# Antibody substitutions at the Ig-like domain of mouse NFAT activation molecule 1

A glutamine, able to donate and accept hydrogen bonds through both side chain and backbone, lies on a strand between acidic loops in the Ig-like V-type domain of mouse NFAT activation molecule 1. This domain is the target, and the binder is an antibody Fv. All structures and outcomes here are computed predictions, plausible but untested by experiment.

Target sequence: LPIMVSLANTDVFFSCRIEDFTRLQRDLPVKLFHTDIHGRRRWEKQINCQHRPGMENHTRDCMVKLSQANTSATGIYYFIVEGEETYQSDGVVILVR

Starting Fv: VH: QVQLQESGPGLVKPSETLSLTCTVSGFFVLIADLHWVRQAPGKGLEWLGVIDYNEKTYYNTPFTSRLTISVDTSKNQFSLKLSSVTAADTAVYYCARRQFGRSDHWGQGTLVTVSS VL: EIVLTQSPDFQSVTPKEKVTITCRASQSVRTALHWYQQKPDQSPKLLIKHASTLESGIPSRFSGSGSGTDFTLTINSLEAEDAATYYCQQRYSKRATFGQGTKLEIK

Computed backbone of the complex, before any changes:
Amino acid sequence: LPIMVSLANTDVFFSCRIEDFTRLQRDLPVKLFHTDIHGRRRWEKQINCQHRPGMENHTRDCMVKLSQANTSATGIYYFIVEGEETYQSDGVVILVR
Amino acid sequence: QVQLQESGPGLVKPSETLSLTCTVSGFFVLIADLHWVRQAPGKGLEWLGVIDYNEKTYYNTPFTSRLTISVDTSKNQFSLKLSSVTAADTAVYYCARRQFGRSDHWGQGTLVTVSS
Amino acid sequence: EIVLTQSPDFQSVTPKEKVTITCRASQSVRTALHWYQQKPDQSPKLLIKHASTLESGIPSRFSGSGSGTDFTLTINSLEAEDAATYYCQQRYSKRATFGQGTKLEIK
């Protein structure tokens, strides 16, 4: 898992590229999950991702900004798309100190 | 890097419970769908079941009464228990992480023999 | 249960020939059909995902096609290292299933 360290009260950015293998999947929402360092869920939310312009590939780029993150933002972040098959990212560990 | 490693006894007596653990590194167990697959000697791959990122389990139909898949987040492990085993359950058992749009990751497999 | 039936069960092939393996599903799996290669004493290796998308690092001589119920894995210009058993797997359902396998040997 990649690990990012950030100072409290700063903006944190991370991203993921998702392959959308069907038209139906390319329109399905992407969920962002936040867990503690032990993998227990804190929250989830739907996010918007951008389709790559001018590409025939079925991909979306997801960029996340955590505005003015405090220590409660520490944990693991991963992306889920639930379609014909479920997409799951490897995850990014964010440590806010 | 993602790694999965099966562990458990290589010999189990008939009618007892086969118990295996998959220890994972490079990811946390509750952020992926985690699978068990087996292969009897000289036979094809047989999917056994999955525990998904929501801790929901789905089992191959013949195994629904005998199979339990669970996760232990404190040890970053997930496990398989197969009750009431017979010689037909002799196989190499693989744990795997399946990920849409990316490569699967598989353990090396562990042979379990069911014999008196 | 979604049953996958592969054909042939076994094929002895000459290097540089084209090889075709088929997989038929008992009901539509749309494009959620994947192909694996397994060599003796090794874990299965993903070759083709979502019917036709080549996995990273897999040689371009491998290709896949199909949707719904009928799927094909093609090896254009077989190489000796391609001797292996090939499996299709559907992931349309959370209860995935594998085909019975197709063993390729080199003449």
């Amino acid at each position: 898992l990649p690990i990012m360290v950030s100072l409290a009260n700063t903006d944190v950015f991370f991203s993921c590229r998702i392959e959308d293998f069907t038209r139906l999947q390319r329109d399905l929402p992407v969920k962002l999950f936040h867990t503690d360092i032990h993998g227990r869920r804190r929250w989830e939310k739907q996010i918007n991702c951008q389709h790559r312009p001018g590409m025939e590939n079925h991909t979306r780029d997801c960029m996340v900004k955590l505005s003015q993150a405090n220590t409660s933002a520490t944990g693991i972040y991963y992306f889920i798309v639930e379609g014909e098959e479920t997409y799951q990212s490897d995850g990014v560990v964010i440590l806010v100190r | 890097q993602v790694q999965l490693q099966e562990s458990g006894p290589g010999l189990v007596k008939p009618s007892e419970t086969l118990s295996l653990t998959c220890t994972v590194s490079g990811f946390f167990v509750l952020i992926a769908d985690l699978h068990w697959v087996r292969q009897a000697p000289g036979k094809g791959l047989e999917w056994l079941g999955v525990i998904d990122y929501n801790e929901k389990t789905y089992y191959n139909t013949p195994f629904t009464s005998r199979l339990t898949i669970s996760v232990d987040t404190s040890k970053n492990q997930f496990s398989l228990k197969l009750s009431s085993v017979t010689a037909a359950d002799t196989a190499v058992y693989y744990c795997a992480r399946r990920q849409f749009g990316r490569s699967d990751h598989w353990g090396q497999g562990t042979l379990v023999t069911v014999s008196s | 249960e979604i049953v996958l039936t592969q054909s042939p069960d076994f094929q002895s092939v000459t290097p540089k020939e084209k090889v075709t393996i088929t997989c038929r599903a008992s009901q539509s799996v749309r494009t959620a059909l994947h192909w694996y290669q397994q060599k003796p004493d090794q874990s299965p290796k993903l070759l083709i995902k979502h019917a036709s998308t080549l996995e990273s690092g897999i040689p371009s001589r491998f290709s896949g096609s199909g949707s719904g119920t009928d799927f094909t894995l093609t090896i254009n210009s077989l190489e000796a290292e391609d001797a292996a058993t090939y499996y299709c797997q559907q992931r349309y359902s959370k209860r995935a299933t594998f085909g019975q396998g197709t063993k390729l040997e080199i003449k």

Binder residues carry H: or L: for the heavy or light chain, and target residues have no prefix. Numbering is sequential along each chain. Each candidate is built on and compared with the reference, the best design so far.

## 1. H:R102S

Variant H:R102S, in CDR-H3, is predicted to be affinity-enhancing. The starting design has no reliable placement on the target, whereas the serine variant docks with H:S102 hydrogen-bonded to D90 and the Q88 backbone. A small polar group probably fits against this strand where arginine is too long. This candidate becomes the reference.

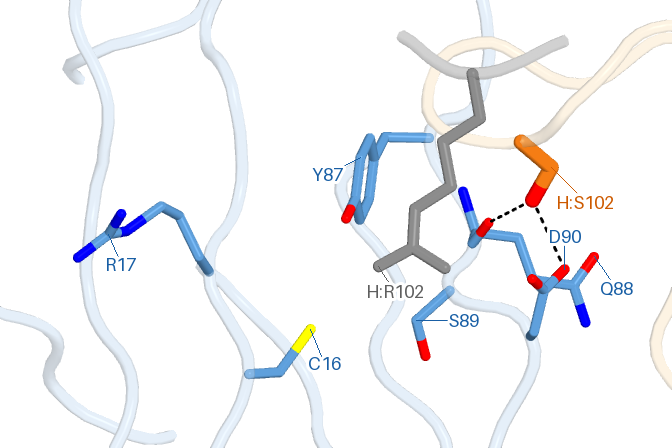
H:R102S near Y87, Q88 and D90, with the old side chain gray, the new one orange and target residues blue. Only one of the repeated predictions is pictured each time, with dashes for its possible hydrogen bonds; the text counts only contacts that most of the models share.

## 2. H:S102K

Bearing H:S102K, the binder is expected to bind less strongly. Serine's hydrogen bonds to Q88 and D90 give way to an uncertain binding mode. Both lysine and arginine fare poorly despite the acidic D90, suggesting that size matters more here than complementary charge. Serine stays.

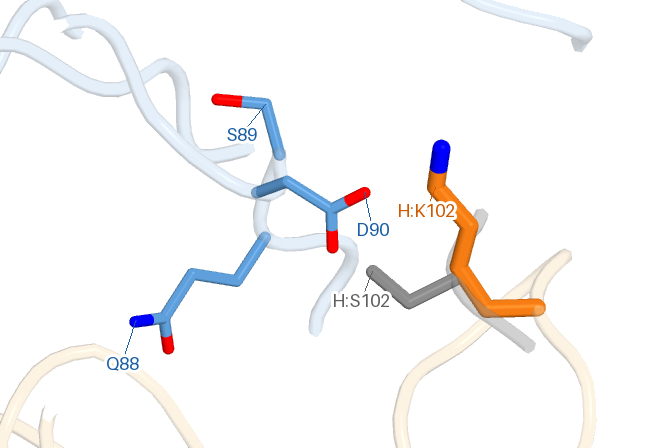
H:S102K beside Q88, S89 and D90.

## 3. H:R98K

The modelled interaction of the H:R98K variant roughly keeps the strength of the reference. This CDR-H3 arginine only grazes E85, and lysine makes no persistent contact, so little appears to be at stake. The substitution is not kept.

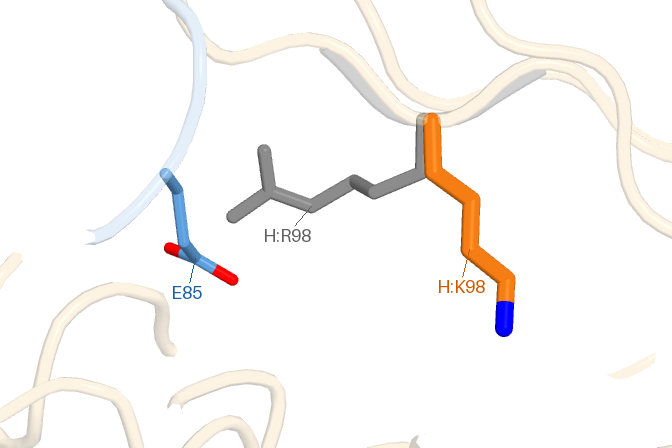
H:R98K with target E85.

## 4. H:F27N

Variant H:F27N is computed to be affinity-lowering. The CDR-H1 phenylalanine has no lasting target contact, yet the asparagine variant cannot be placed reliably. The contacts do not explain this, though the ring may support the loop's shape. The reference stands.

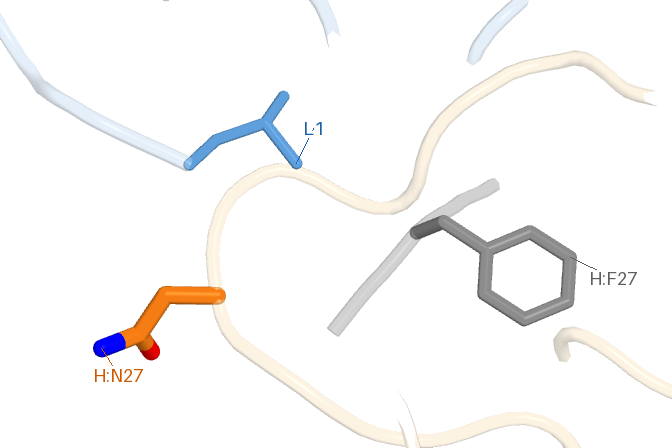
H:F27N near target L1, with the variant laid onto the earlier design's pose.

## 5. H:D52S, H:R98Q, H:F100Y

With H:D52S, H:R98Q and H:F100Y, the binder is predicted to bind far less strongly, and its placement becomes uncertain. In the reference, H:F100 of CDR-H3 rests against F21 and Y87 and pairs its backbone with that of Q88, while H:R98 and H:D52 of CDR-H2 make little or no contact. The added hydroxyl may crowd the aromatic patch, but its effect is not isolated. None is kept.

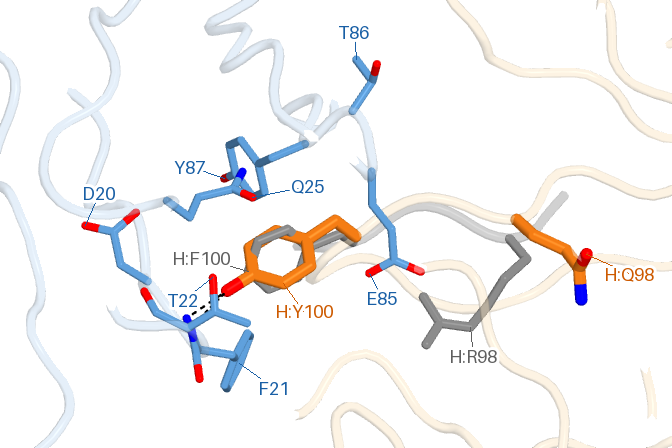
H:F100Y and H:R98Q near F21, E85, T86 and Y87.

## 6. H:I31W, H:F100Y, H:S102T

The computed interaction of the H:I31W, H:F100Y, H:S102T variant loses much strength against the reference. No dependable complex remains. All three substitutions enlarge a contacting side chain: H:I31 of CDR-H1 on Y78, H:F100 on F21 and Y87, and H:S102 at Q88 and D90. Crowding is plausible, but no single change can be blamed, and the set is dropped.

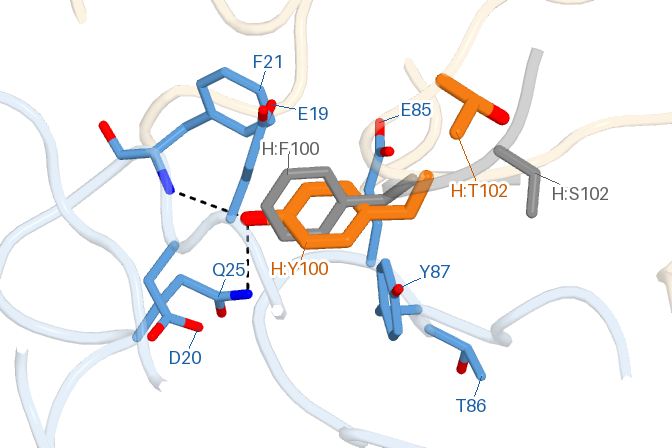
H:F100Y and H:S102T with E19, F21, E85 and Y87.

## 7. H:L30W

Variant H:L30W, in CDR-H1, is modelled as affinity-enhancing. Leucine reaches only G39, whereas tryptophan spreads over T35, I37, H38 and G39 and hydrogen-bonds to T35. The broad indole, with its NH donor, seems well suited to this partly polar stretch. Elsewhere, H:I31 gains contact with D90, L:A32 meets E85, and the H:D33 backbone bonds to Q88. This candidate becomes the reference.

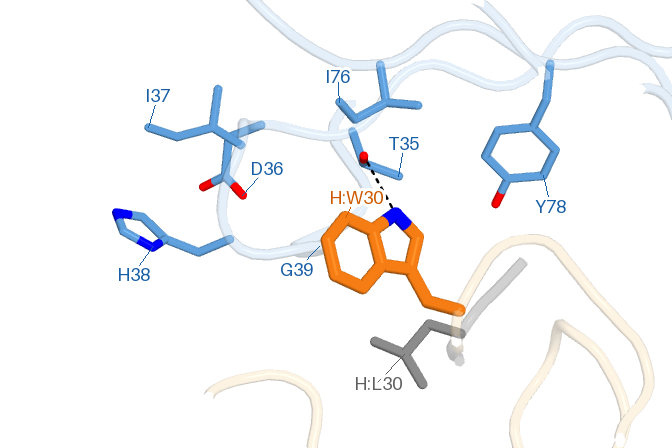
H:L30W beside T35, I37, H38 and G39.

## 8. H:D33P, L:Y92V, L:K94S

Carrying H:D33P, L:Y92V and L:K94S, the binder is expected to bind far less strongly. H:D33 of CDR-H1 bonds to Q88 through both backbone and side chain, while proline, lacking an amide hydrogen and a polar side chain, merely brushes it. In CDR-L3, valine gives up most of tyrosine's contact with E84, and position L:94 remains marginal. The H:I31–D90 and L:A32–E85 contacts also go. The lost Q88 bonds are a likely but unisolated cause, and nothing is kept.

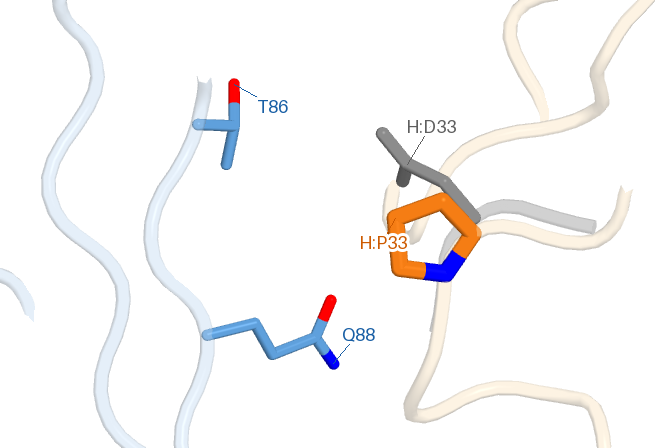
H:D33P next to T86 and Q88.

## 9. H:W30K, H:Y53K, H:Q99Y

The predicted interaction of the H:W30K, H:Y53K, H:Q99Y variant is much weaker than that of the reference. Its binding mode is unresolved. The substitutions remove the indole at T35, the CDR-H2 ring lying on F33, I80 and E82, and the CDR-H3 glutamine bonded to the Q88 backbone. Flexible lysines probably replace broad rings poorly, although the effects cannot be separated here. The reference is unchanged.

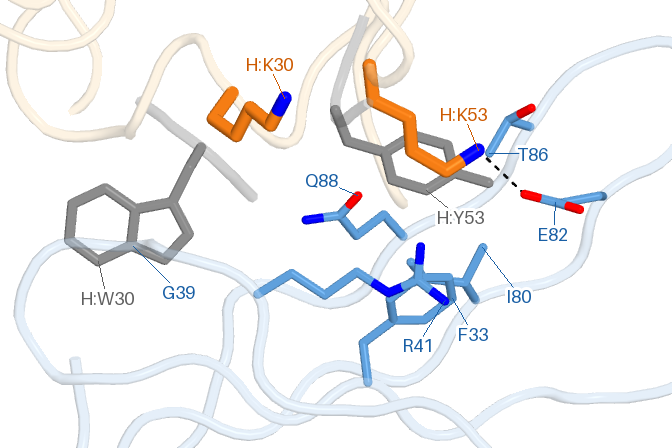
H:Y53K and H:W30K with F33, G39, R41, I80 and E82.

## 10. H:W30V

Variant H:W30V is predicted to lower affinity. Like leucine, valine touches only G39, giving up I37, H38 and the hydrogen bond to T35. The H:I31–D90 and L:T53–F21 contacts and the H:D33 backbone bond to Q88 also disappear. Hydrophobicity alone thus seems insufficient without tryptophan's reach or donor group. Tryptophan stays.

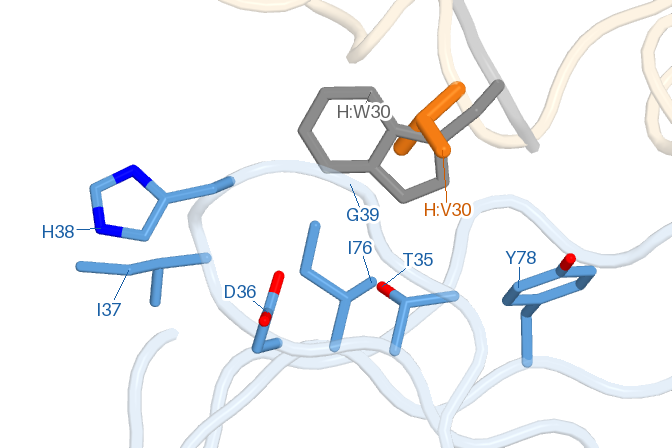
H:W30V beside T35, I37, H38 and G39.

## 11. H:Y53K

Bearing H:Y53K alone, the binder is modelled to bind less strongly. Tyrosine covers F33, I80 and E82, hydrogen-bonds to E82 and uses its backbone to bond to R41. Lysine lies against I80 and Q88, and the backbone bond moves to R42. New contacts from H:G26 to target L1 and H:I31 to I76 accompany losses at D90, Q88 and E85. A ring with a hydroxyl appears to suit this mixed surface better than a positive charge, and tyrosine is retained.

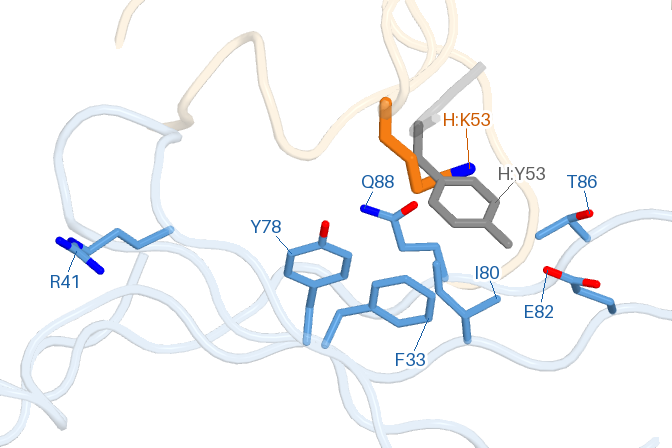
H:Y53K among F33, R41, I80, E82 and Q88.

## 12. H:F28T, H:A32L, H:F100S

The computed interaction of the H:F28T, H:A32L, H:F100S variant loses strength against the reference. In CDR-H1, threonine gives up phenylalanine's packing on target L1 and I76, while H:L32, like alanine, hardly meets Q88. H:S100 keeps Y87 and makes backbone bonds with T86 and Q88, but loses F21 and E85. The binder shifts, gaining a bond from H:S102 to the Q88 backbone as H:W30 loses I37, H38 and its T35 bond. The added hydrogen bonds apparently do not repay the lost aromatic packing, and the set is dropped.

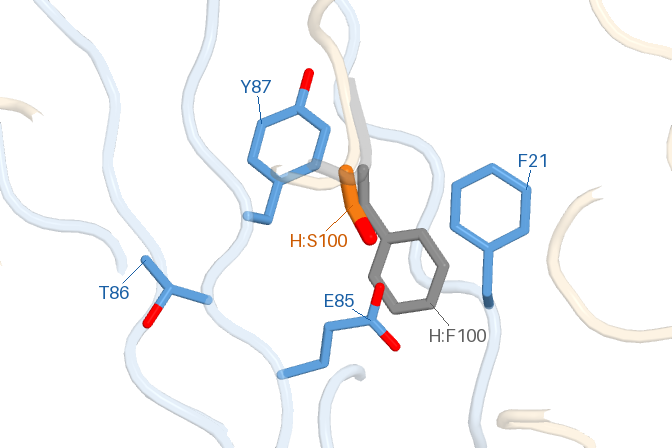
H:F100S with F21, E85, T86 and Y87.

## 13. H:R98F, H:G101P, L:Y92K

The variant combining H:R98F, H:G101P and L:Y92K is computed to enhance affinity. In CDR-H3, glycine only skims Y87 and Q88, whereas proline sits against F21 and Y87 and may stiffen the loop. H:F98 scarcely reaches Q88, and L:K92 has less contact with E84 than tyrosine does. Elsewhere, H:W30 adds Y78, L:S93 pairs backbones with E84, and H:R97 trades its D90 salt bridge for a hydrogen bond to Q88. The gain belongs to the set as a whole, which becomes the reference.

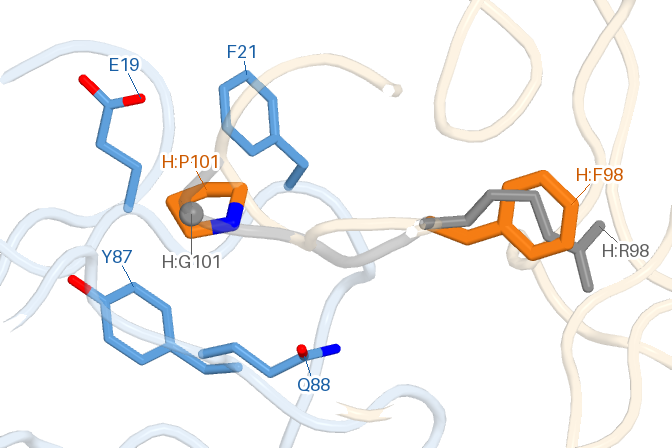
H:G101P and H:R98F near E19, F21, Y87 and Q88.

## 14. H:A32N, H:D33N, H:Y53T

With H:A32N, H:D33N and H:Y53T, the binder is predicted to bind far less strongly. Threonine keeps the backbone bond to R41 but loses tyrosine's packing and E82 bond. H:N33 loses the backbone bond to Q88, and position H:32 stays peripheral. H:R97 returns from Q88 to D90, the H:I31 backbone bonds to Q88, and the H:W30–Y78 and H:Q99–D90 contacts lapse. Loss of the ring plausibly contributes, as in candidate 11. None is kept.

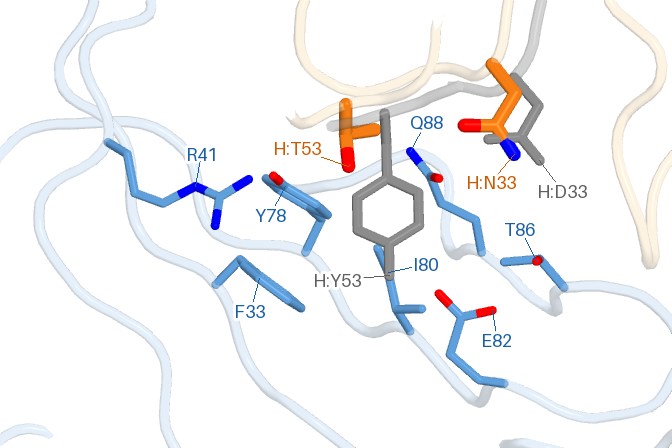
H:Y53T and H:D33N with F33, R41, I80, E82 and Q88.

## 15. L:R30G

The modelled interaction of the L:R30G variant is about as strong as that of the reference. This CDR-L1 arginine leans on E84 without a salt bridge, and glycine hardly touches it. The contact appears dispensable, but the reference keeps arginine.

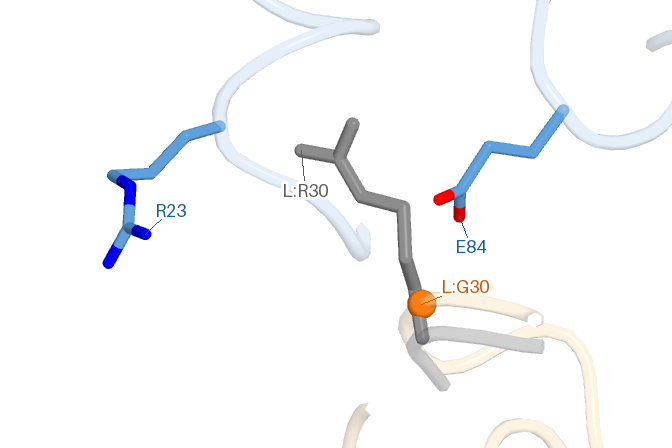
L:R30G near R23 and E84.

## 16. H:P101M

Variant H:P101M is predicted to be roughly affinity-preserving. Methionine keeps contact with F21 but not Y87, and H:F100 loses its backbone bond with Q88. The contacts do not show what offsets these losses. Proline stays.

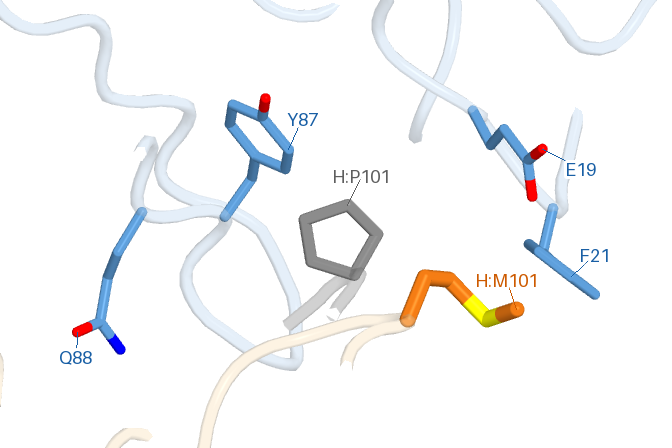
H:P101M beside E19, F21, Y87 and Q88.

## 17. H:P101E

Bearing H:P101E, the binder is expected to bind with essentially unchanged strength. Glutamate leaves F21, lies along I18, E19 and Y87, and bonds to the E19 backbone, while H:R97 regains its D90 salt bridge. These gains may be balanced by repulsion from nearby D20 and the loss of the H:Q99 and H:F100 bonds to the Q88 backbone. The substitution is not kept.

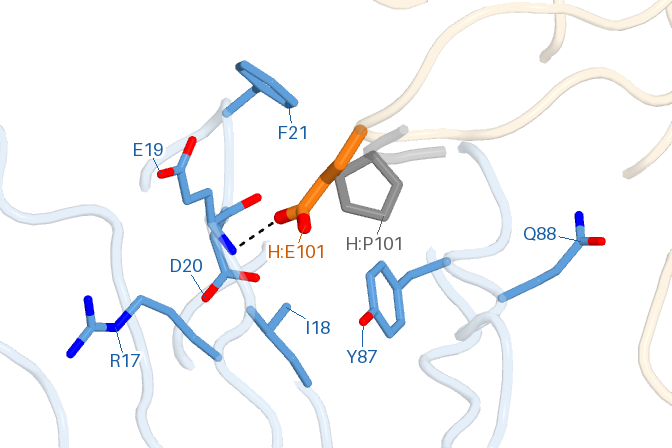
H:P101E among I18, E19, D20, F21 and Y87.

## The final design and what the target favors

Candidate 13 is the best overall, with far stronger predicted binding than the start and a confidently modelled interface. It carries H:L30W, H:R98F, H:G101P, H:R102S and L:Y92K.

Final Fv: VH: QVQLQESGPGLVKPSETLSLTCTVSGFFVWIADLHWVRQAPGKGLEWLGVIDYNEKTYYNTPFTSRLTISVDTSKNQFSLKLSSVTAADTAVYYCARFQFPSSDHWGQGTLVTVSS VL: EIVLTQSPDFQSVTPKEKVTITCRASQSVRTALHWYQQKPDQSPKLLIKHASTLESGIPSRFSGSGSGTDFTLTINSLEAEDAATYYCQQRKSKRATFGQGTKLEIK

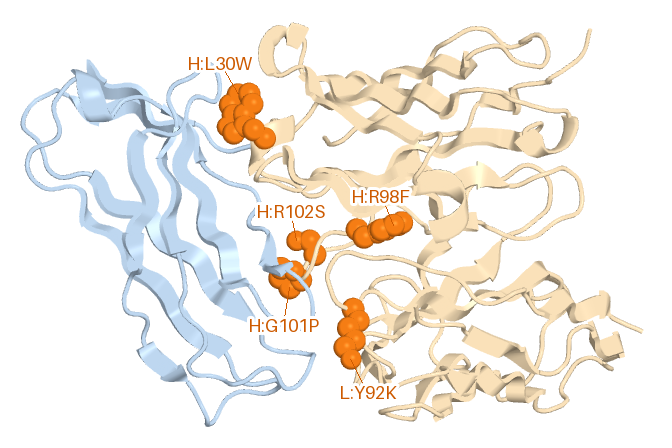
The final complex, with the target pale blue, the binder pale orange and side chains that differ from the start as orange spheres.

The predictions favor a polar center surrounded by aromatic packing. At the center, Q88 hydrogen-bonds with H:D33, H:R97, H:Q99 and the H:F100 backbone. Single substitutions support tryptophan at H:30 for the stretch from T35 to G39, and tyrosine at H:53 for F33, I80 and E82. Phenylalanines at H:28, against target L1 and I76, and H:100, against F21 and Y87, also appear useful, though they are varied only in combinations. The light chain meets the acidic edge through salt bridges from L:R91 to E85 and L:K94 to E82.

The predictions also prefer a small serine at H:102 and phenylalanine at H:27, while H:101 and L:30 tolerate the alternatives tried. They disfavor long cationic side chains at H:102, smaller aliphatic ones at H:30, lysine at H:53, and combinations that strip away the aromatic contacts or break the bonds between H:D33 and Q88.